Client: The target is a beta-lactamase-inhibitor-like PepSY-like domain-containing protein from Pedobacter.

Target sequence: MKYALTFLLCLFGLFSCAQHFKLNQLESLIGQPVSSVTDSLVQHRWEVRPELSGKQGHQLYKTFSFGNHASEQGKALSWFRIQADNEITNQLYYQVSGAEAYQLILEEIKQTGAEKKDIQEIEAQQISTYYISTDYIFQTIVGNDSYTIMVMPNQ

Starting nanobody, numbered sequentially along the chain: QVQLQESGGGLVQAGGSLRLSCAASGRTSDSPIMGWFRQAPGKEREFVAAVNLVINRTYNADSVKGRFTISRDNAKNTVSLQMNSLKPEDTAVYYCAAGSLNIKFASEYDYWGQGTQVTVSS

Co-folded model of the target and the binder:
Amino acid sequence: MKYALTFLLCLFGLFSCAQHFKLNQLESLIGQPVSSVTDSLVQHRWEVRPELSGKQGHQLYKTFSFGNHASEQGKALSWFRIQADNEITNQLYYQVSGAEAYQLILEEIKQTGAEKKDIQEIEAQQISTYYISTDYIFQTIVGNDSYTIMVMPNQ
Amino acid sequence: QVQLQESGGGLVQAGGSLRLSCAASGRTSDSPIMGWFRQAPGKEREFVAAVNLVINRTYNADSVKGRFTISRDNAKNTVSLQMNSLKPEDTAVYYCAAGSLNIKFASEYDYWGQGTQVTVSS
């Protein structure tokens, strides 16, 4: 009966879990209109965070969260940010929900044959690594409790 | 702990050129993104150009594309902004900034210089 109780708790938790993206899903967002990317993320239960979004001239960034907690305003299980010029998405940041999900997407990055460049300690004791493939540049940003993937075109 | 010092600002006629320089000192290996922002009176600070020193990738705002060129000076820890075909609309205080993320927005930069005035007269 231990697994039956765990299964019941997982049912309630399944709808609070962060969305997991595969690398090709992330790549497919590059070059799309911001409206299309927004619709896709909202359809996958990401919520727009206007207070963490902005526009300066023809450049904008838009931030989304997954798994917002009612008792901890601004605390999310995961976050996503897109950047665009003239409403066309050309860069994104995806906070992966945990170490296991991060390792899966990191392995996908490595399987592209991307050239690994420079490991740097950056602010807040985060480690940044760049992976450069033919079509994309990836950056992994690893902290104590955080794993973030950046994707942009290699042009 | 990065310290940034801008130089090269001044007064120039429309159509003219200026070259801004930004010297970085301190622990610069932690801040591989260097950029230029500008702020005209009564306006928000806006992105002008940046370079990612790790991947050697440059970025320009649309409003200055083709006119401004950001480059890494061969004198280490210096980034320059060559500004050609200057317009009165380019009049602003220009700030050098350094950060760790490849982001075009001021909120993503951790270190800032004091600014240098560029004035373009008609």

Consultant: Every structure and binding effect here comes from prediction rather than measurement.

Client: What does S29V do in the nanobody's CDR1?

Consultant: The modelled interaction gets weaker. Ser29 only grazes the target's Gln120, yet with valine the nanobody has no reliable placement. So faint a contact doesn't explain the drop.

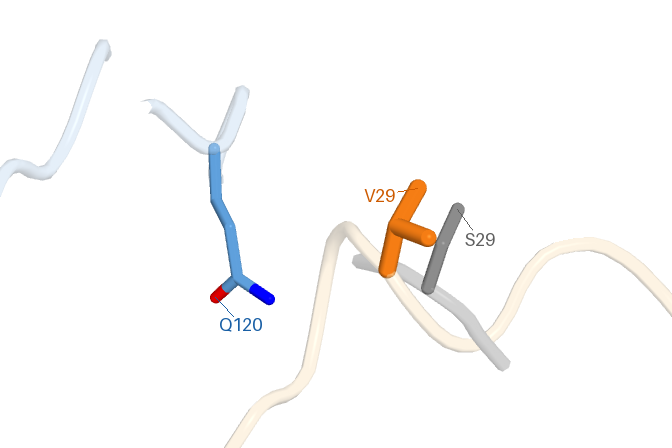
S29V near target Gln120, with the old side chain gray, the new one orange and target residues blue. In every panel, a dashed line is a polar contact in that particular model; only those that persist from model to model count as bonds in the text.

Client: What about K104S with E108Q, in CDR3?

Consultant: This mutant underperforms in silico. Lys104 and Glu108 form salt bridges with the target's Asp85 and Arg81, respectively. With both neutralized, no convincing complex emerges. Lost charge pairing is a plausible cause, though either mutation could be responsible.

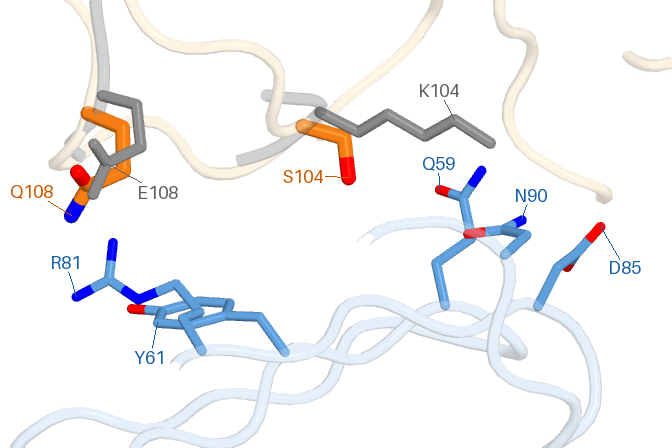
K104S and E108Q among target Gln59, Tyr61, Arg81 and Asp85.

Client: And N52W with Y59M, in CDR2?

Consultant: It is less likely to bind, by the model. Asn52 hydrogen-bonds to target Tyr130, and Tyr59 rests against target Met152, while the mutant's position is uncertain. Tryptophan may be too bulky to replace a small polar amide, but its effect isn't separated from methionine's.

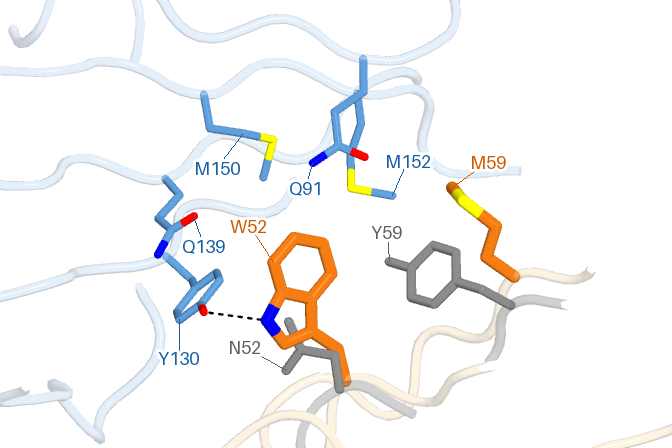
N52W and Y59M with target Tyr130, Gln139 and Met152.

Client: How does D30Y fare in CDR1?

Consultant: The modelled interaction gets stronger, so D30Y enters the baseline. Asp30 skims the target's Glu121, Ile122 and Glu123, and tyrosine just brushes the last two. Removing a negative charge beside glutamates may ease repulsion. Elsewhere, binder Phe105 gains contact with target Gly54 and Lys55, while binder Leu101 loses Ile141.

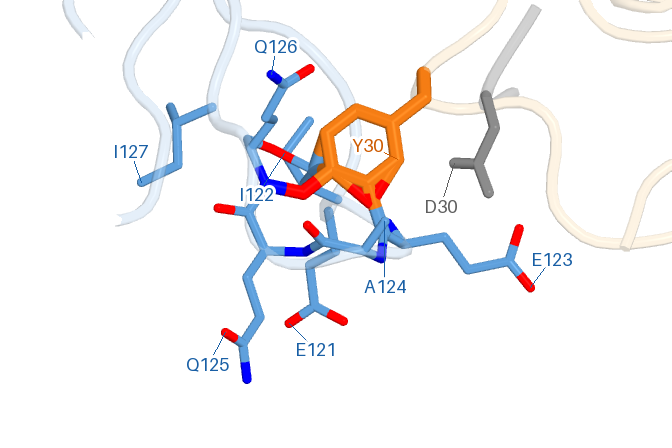
D30Y beside target Glu121, Ile122 and Glu123.

Client: What happens with I103V and K104Y in CDR3?

Consultant: The pair outperforms the baseline in silico, and both are kept. Valine gives up Ile103's packing on target Gln83. Tyr104 picks up that glutamine and retains the lysine's contact with Gln59, so the salt bridge to Asp85 appears dispensable here. A flat ring can lie well against glutamine amides, but neither mutation can take sole credit.

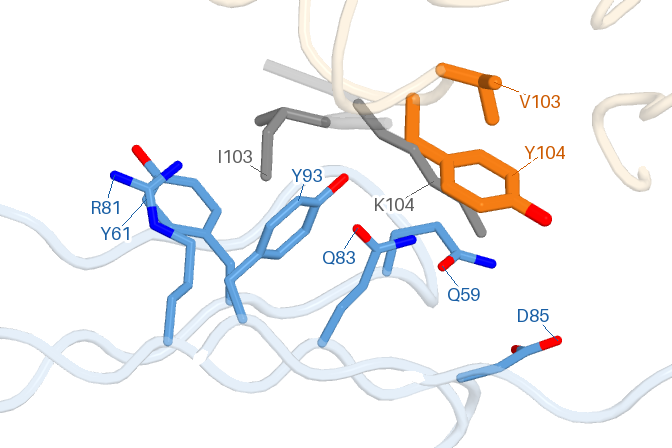
I103V and K104Y near target Gln59, Gln83 and Asp85.

Client: And next door, F105L?

Consultant: Predicted binding weakens. Phe105 spreads across the target's Gln56, Gln59, Tyr61 and Gln83, whereas leucine reaches only Tyr61. This patch seems to need the breadth of an aromatic ring, beyond mere hydrophobicity.

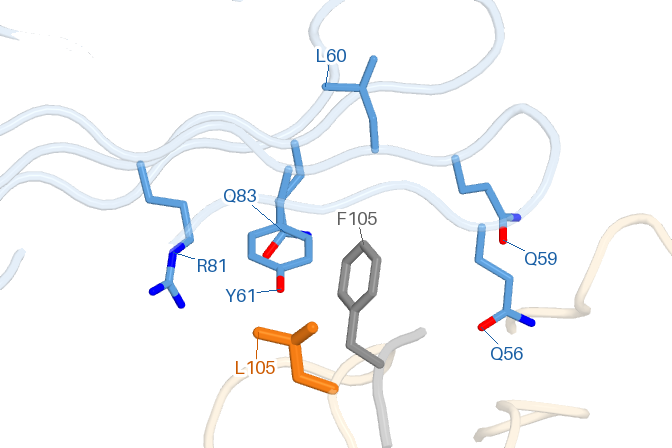
F105L facing target Gln56, Gln59, Tyr61 and Gln83.

Client: What comes of S100M, also in CDR3?

Consultant: The modelled interaction is about the same, so serine stays. Methionine keeps Ser100's contact with target Ile122 and extends to Ile141. That is a reasonable hydrophobic match, yet the extra contact brings no clear benefit.

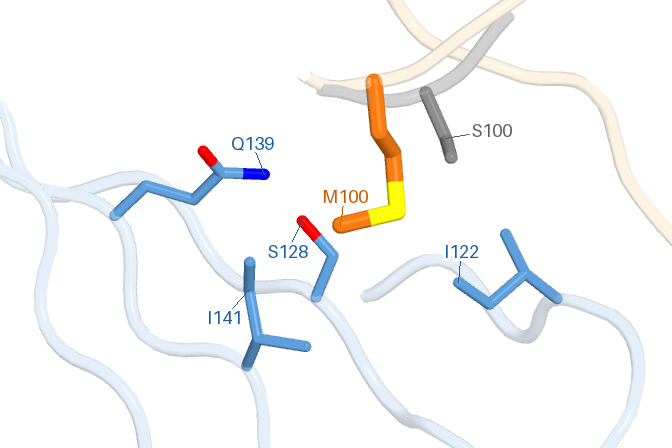
S100M near target Ile122 and Ile141.

Client: How about I55N with Y59F, in CDR2?

Consultant: This mutant is far less likely to bind, by the model, and finds no dependable pose. Ile55 nestles against the target's Tyr130, Ile132 and Ile137, while Tyr59 now hardly meets Met152. A polar asparagine on that hydrophobic patch is the likelier culprit, though the two mutations come together.

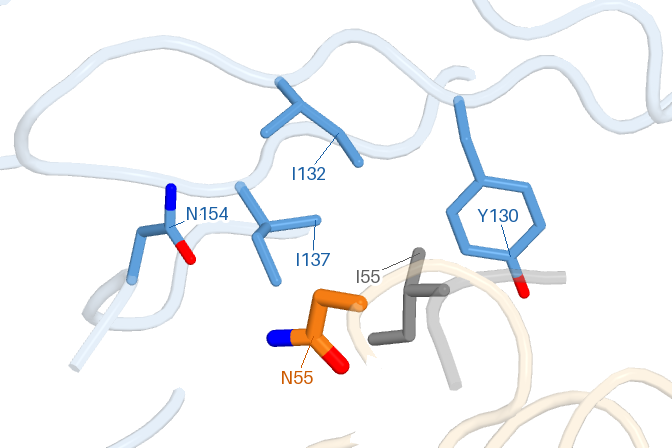
I55N beside target Tyr130, Ile132 and Ile137.

Client: What if S29D in CDR1 accompanies Y104L in CDR3?

Consultant: The combination underperforms in silico. Neither serine nor aspartate at 29 makes lasting contact. Leu104 holds target Gln59 but lets go of Gln83, and the binder's framework Asp62 ends up near the like-charged target Asp85. The blame could lie with either mutation.

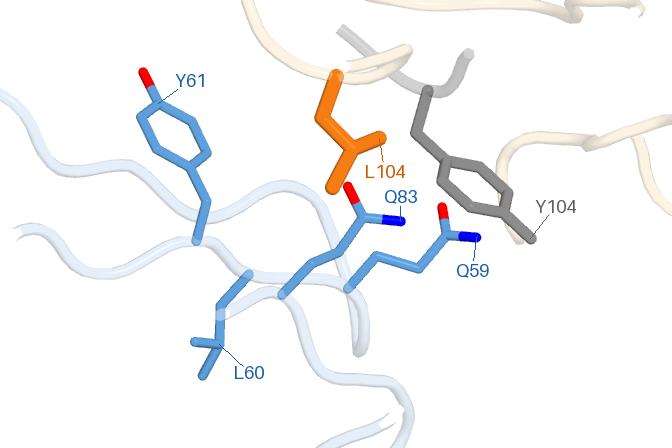
Y104L with target Gln59 and Gln83.

Client: And Y104T alone?

Consultant: It comes out roughly level in silico, and tyrosine remains. Threonine loses target Gln83 and scarcely reaches Gln59, but binder Asn102 gains hydrogen bonding to target Gln91, which may compensate. The ring at 104 therefore looks optional, and losing Gln83 is unlikely to explain the previous mutant by itself.

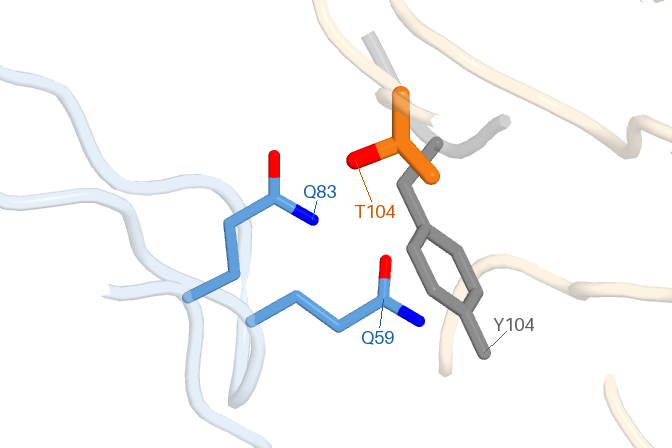
Y104T near target Gln59 and Gln83.

Client: What about R57Y in CDR2 with L101G in CDR3?

Consultant: The modelled interaction gets weaker. Tyr57 preserves the arginine's contacts with target Met152, Gln155 and the Pro153 backbone, and adds Ile137 and Asn154. Gly101, however, loses the leucine's packing on target Ile141 and its backbone hydrogen bond to Tyr93. Glycine may loosen the loop enough to outweigh those gains, although neither mutation is tested alone.

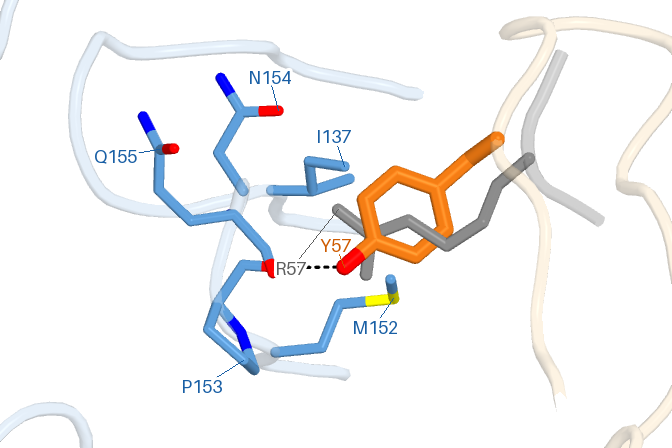
R57Y with target Ile137, Met152, Pro153, Asn154 and Gln155.

Client: How do Y59D in CDR2 and Y111M in CDR3 turn out?

Consultant: They underperform badly in silico, leaving no trustworthy pose. Methionine lacks the hydroxyl that lets Tyr111 hydrogen-bond to target Glu123, and Asp59 would put a charge near the hydrophobic target Met152. Either could hurt. Every mutant that replaces Tyr59 has lost its pose, but each carries a second mutation.

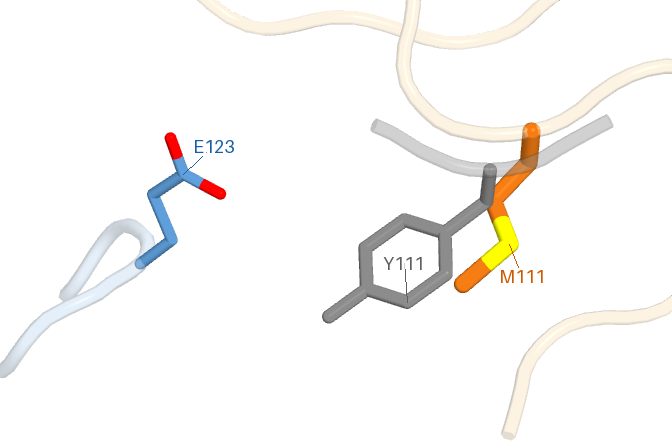
Y111M beside target Glu123.

Client: What about P32D in CDR1 with R57K in CDR2?

Consultant: This mutant is more likely to bind, by the model, and becomes the baseline. Pro32 hardly touches target Tyr130, whereas aspartate packs against it and accepts hydrogen bonds from Ser128, Tyr130 and Gln139. Lys57 keeps target Met152 but loses Pro153 and Gln155. The new polar network probably drives the gain, though it isn't isolated from R57K.

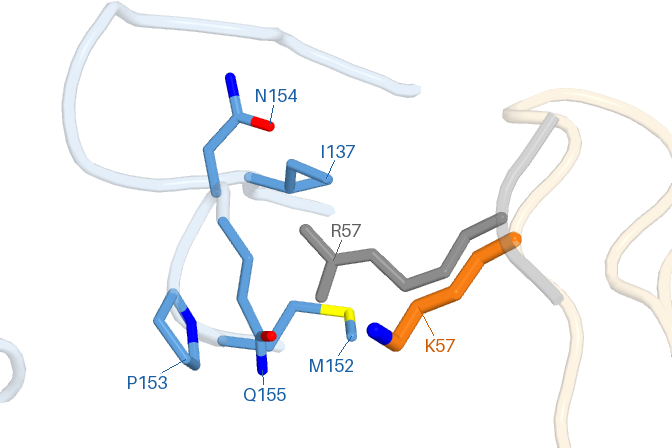
R57K near target Met152, Pro153 and Gln155.

Client: And I55V in CDR2 with N102D in CDR3?

Consultant: The modelled interaction gets much weaker. In the baseline, Ile55 lies against target Tyr130 and Ile137, and Asn102 against target Gln83. The mutant has no credible placement to show which mutation matters.

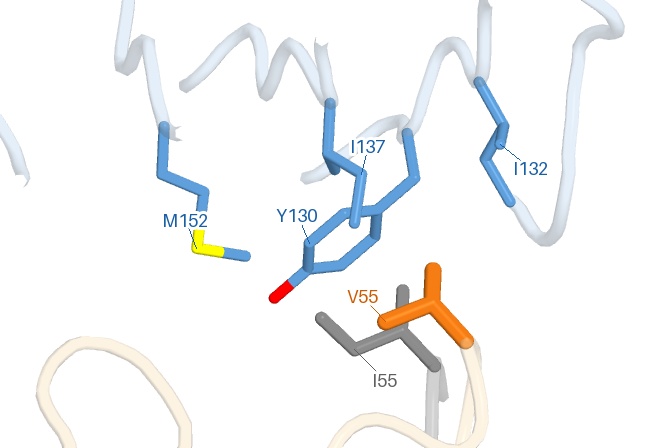
I55V with target Tyr130, Ile132 and Ile137.

Client: What does N102D do by itself?

Consultant: It too is far less likely to bind, by the model. Asp102 forms a hydrogen bond with target Gln83, where asparagine simply packs, but binder Leu101 loses its packing on Tyr93 and Phe105 loses Gly54. The cost of burying a charge may exceed that bond's worth. Since N102D is so damaging alone, the previous result says little about I55V.

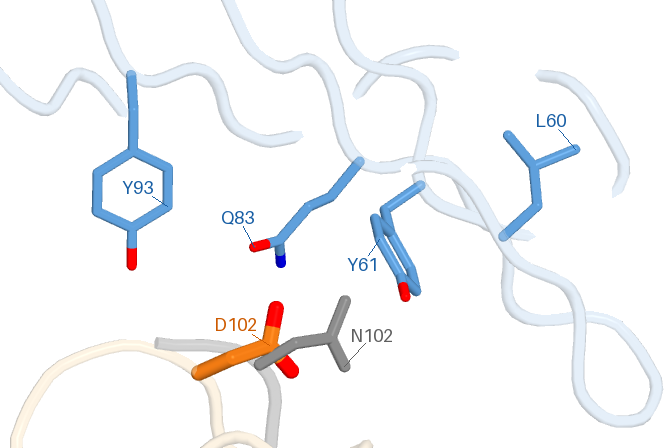
N102D among target Tyr61, Gln83 and Tyr93.

Client: How do L53W and N56E fare in CDR2?

Consultant: They outperform the baseline in silico, and both are carried forward. Neither position touches the target consistently, before or after, so the contacts don't explain the improvement.

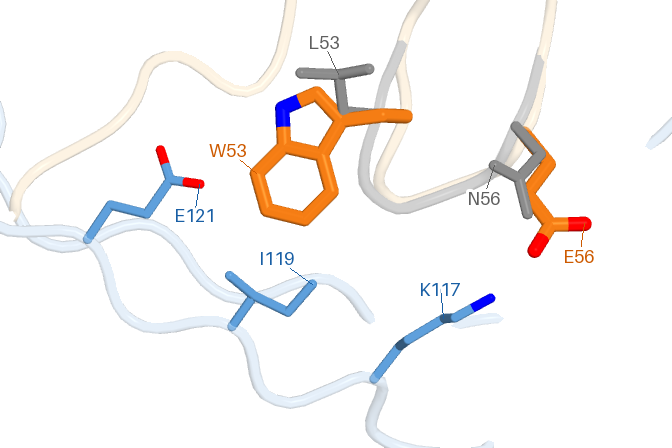
L53W and N56E, shown with target Lys117, Ile119 and Glu121.

Client: Which design is best overall?

Consultant: That last mutant, which combines D30Y, P32D, L53W, N56E, R57K, I103V and K104Y. It far outperforms the starting nanobody in silico, and its interface is predicted with confidence.

Final sequence: QVQLQESGGGLVQAGGSLRLSCAASGRTSYSDIMGWFRQAPGKEREFVAAVNWVIEKTYNADSVKGRFTISRDNAKNTVSLQMNSLKPEDTAVYYCAAGSLNVYFASEYDYWGQGTQVTVSS

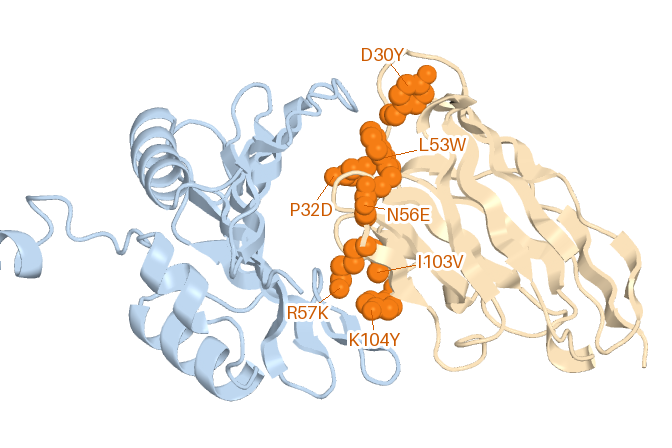
The final complex, with the target pale blue, the binder pale orange and side chains that differ from the start as orange spheres.

Client: So what does this target want from a binder?

Consultant: The predictions favor a mix of polar and hydrophobic partners around the target's Tyr130. Binder Asp32 and Asn52 hydrogen-bond to it, with Asp32 also reaching Gln139. Val54 and Ile55 pack against it, and Ile55 extends to target Ile137 and Met152, which Lys57 also touches.

In CDR3, they favor an aromatic ring at 105 to cover the target strands from Gly54 to Tyr61, and a neutral residue at 102. Leu101 against target Tyr93, Glu108 paired with Arg81 and Tyr111 against Glu123 also look worth keeping. Positions 100 and 104 allow some variety.

The clearest things to avoid, by the model, are aspartate at 102, leucine at 105 and valine at 29, with aspartate at 30 also less favored than tyrosine. Paired mutations suggest caution, too, about a polar residue at 55, bulk at 52, glycine at 101 and replacing Tyr59.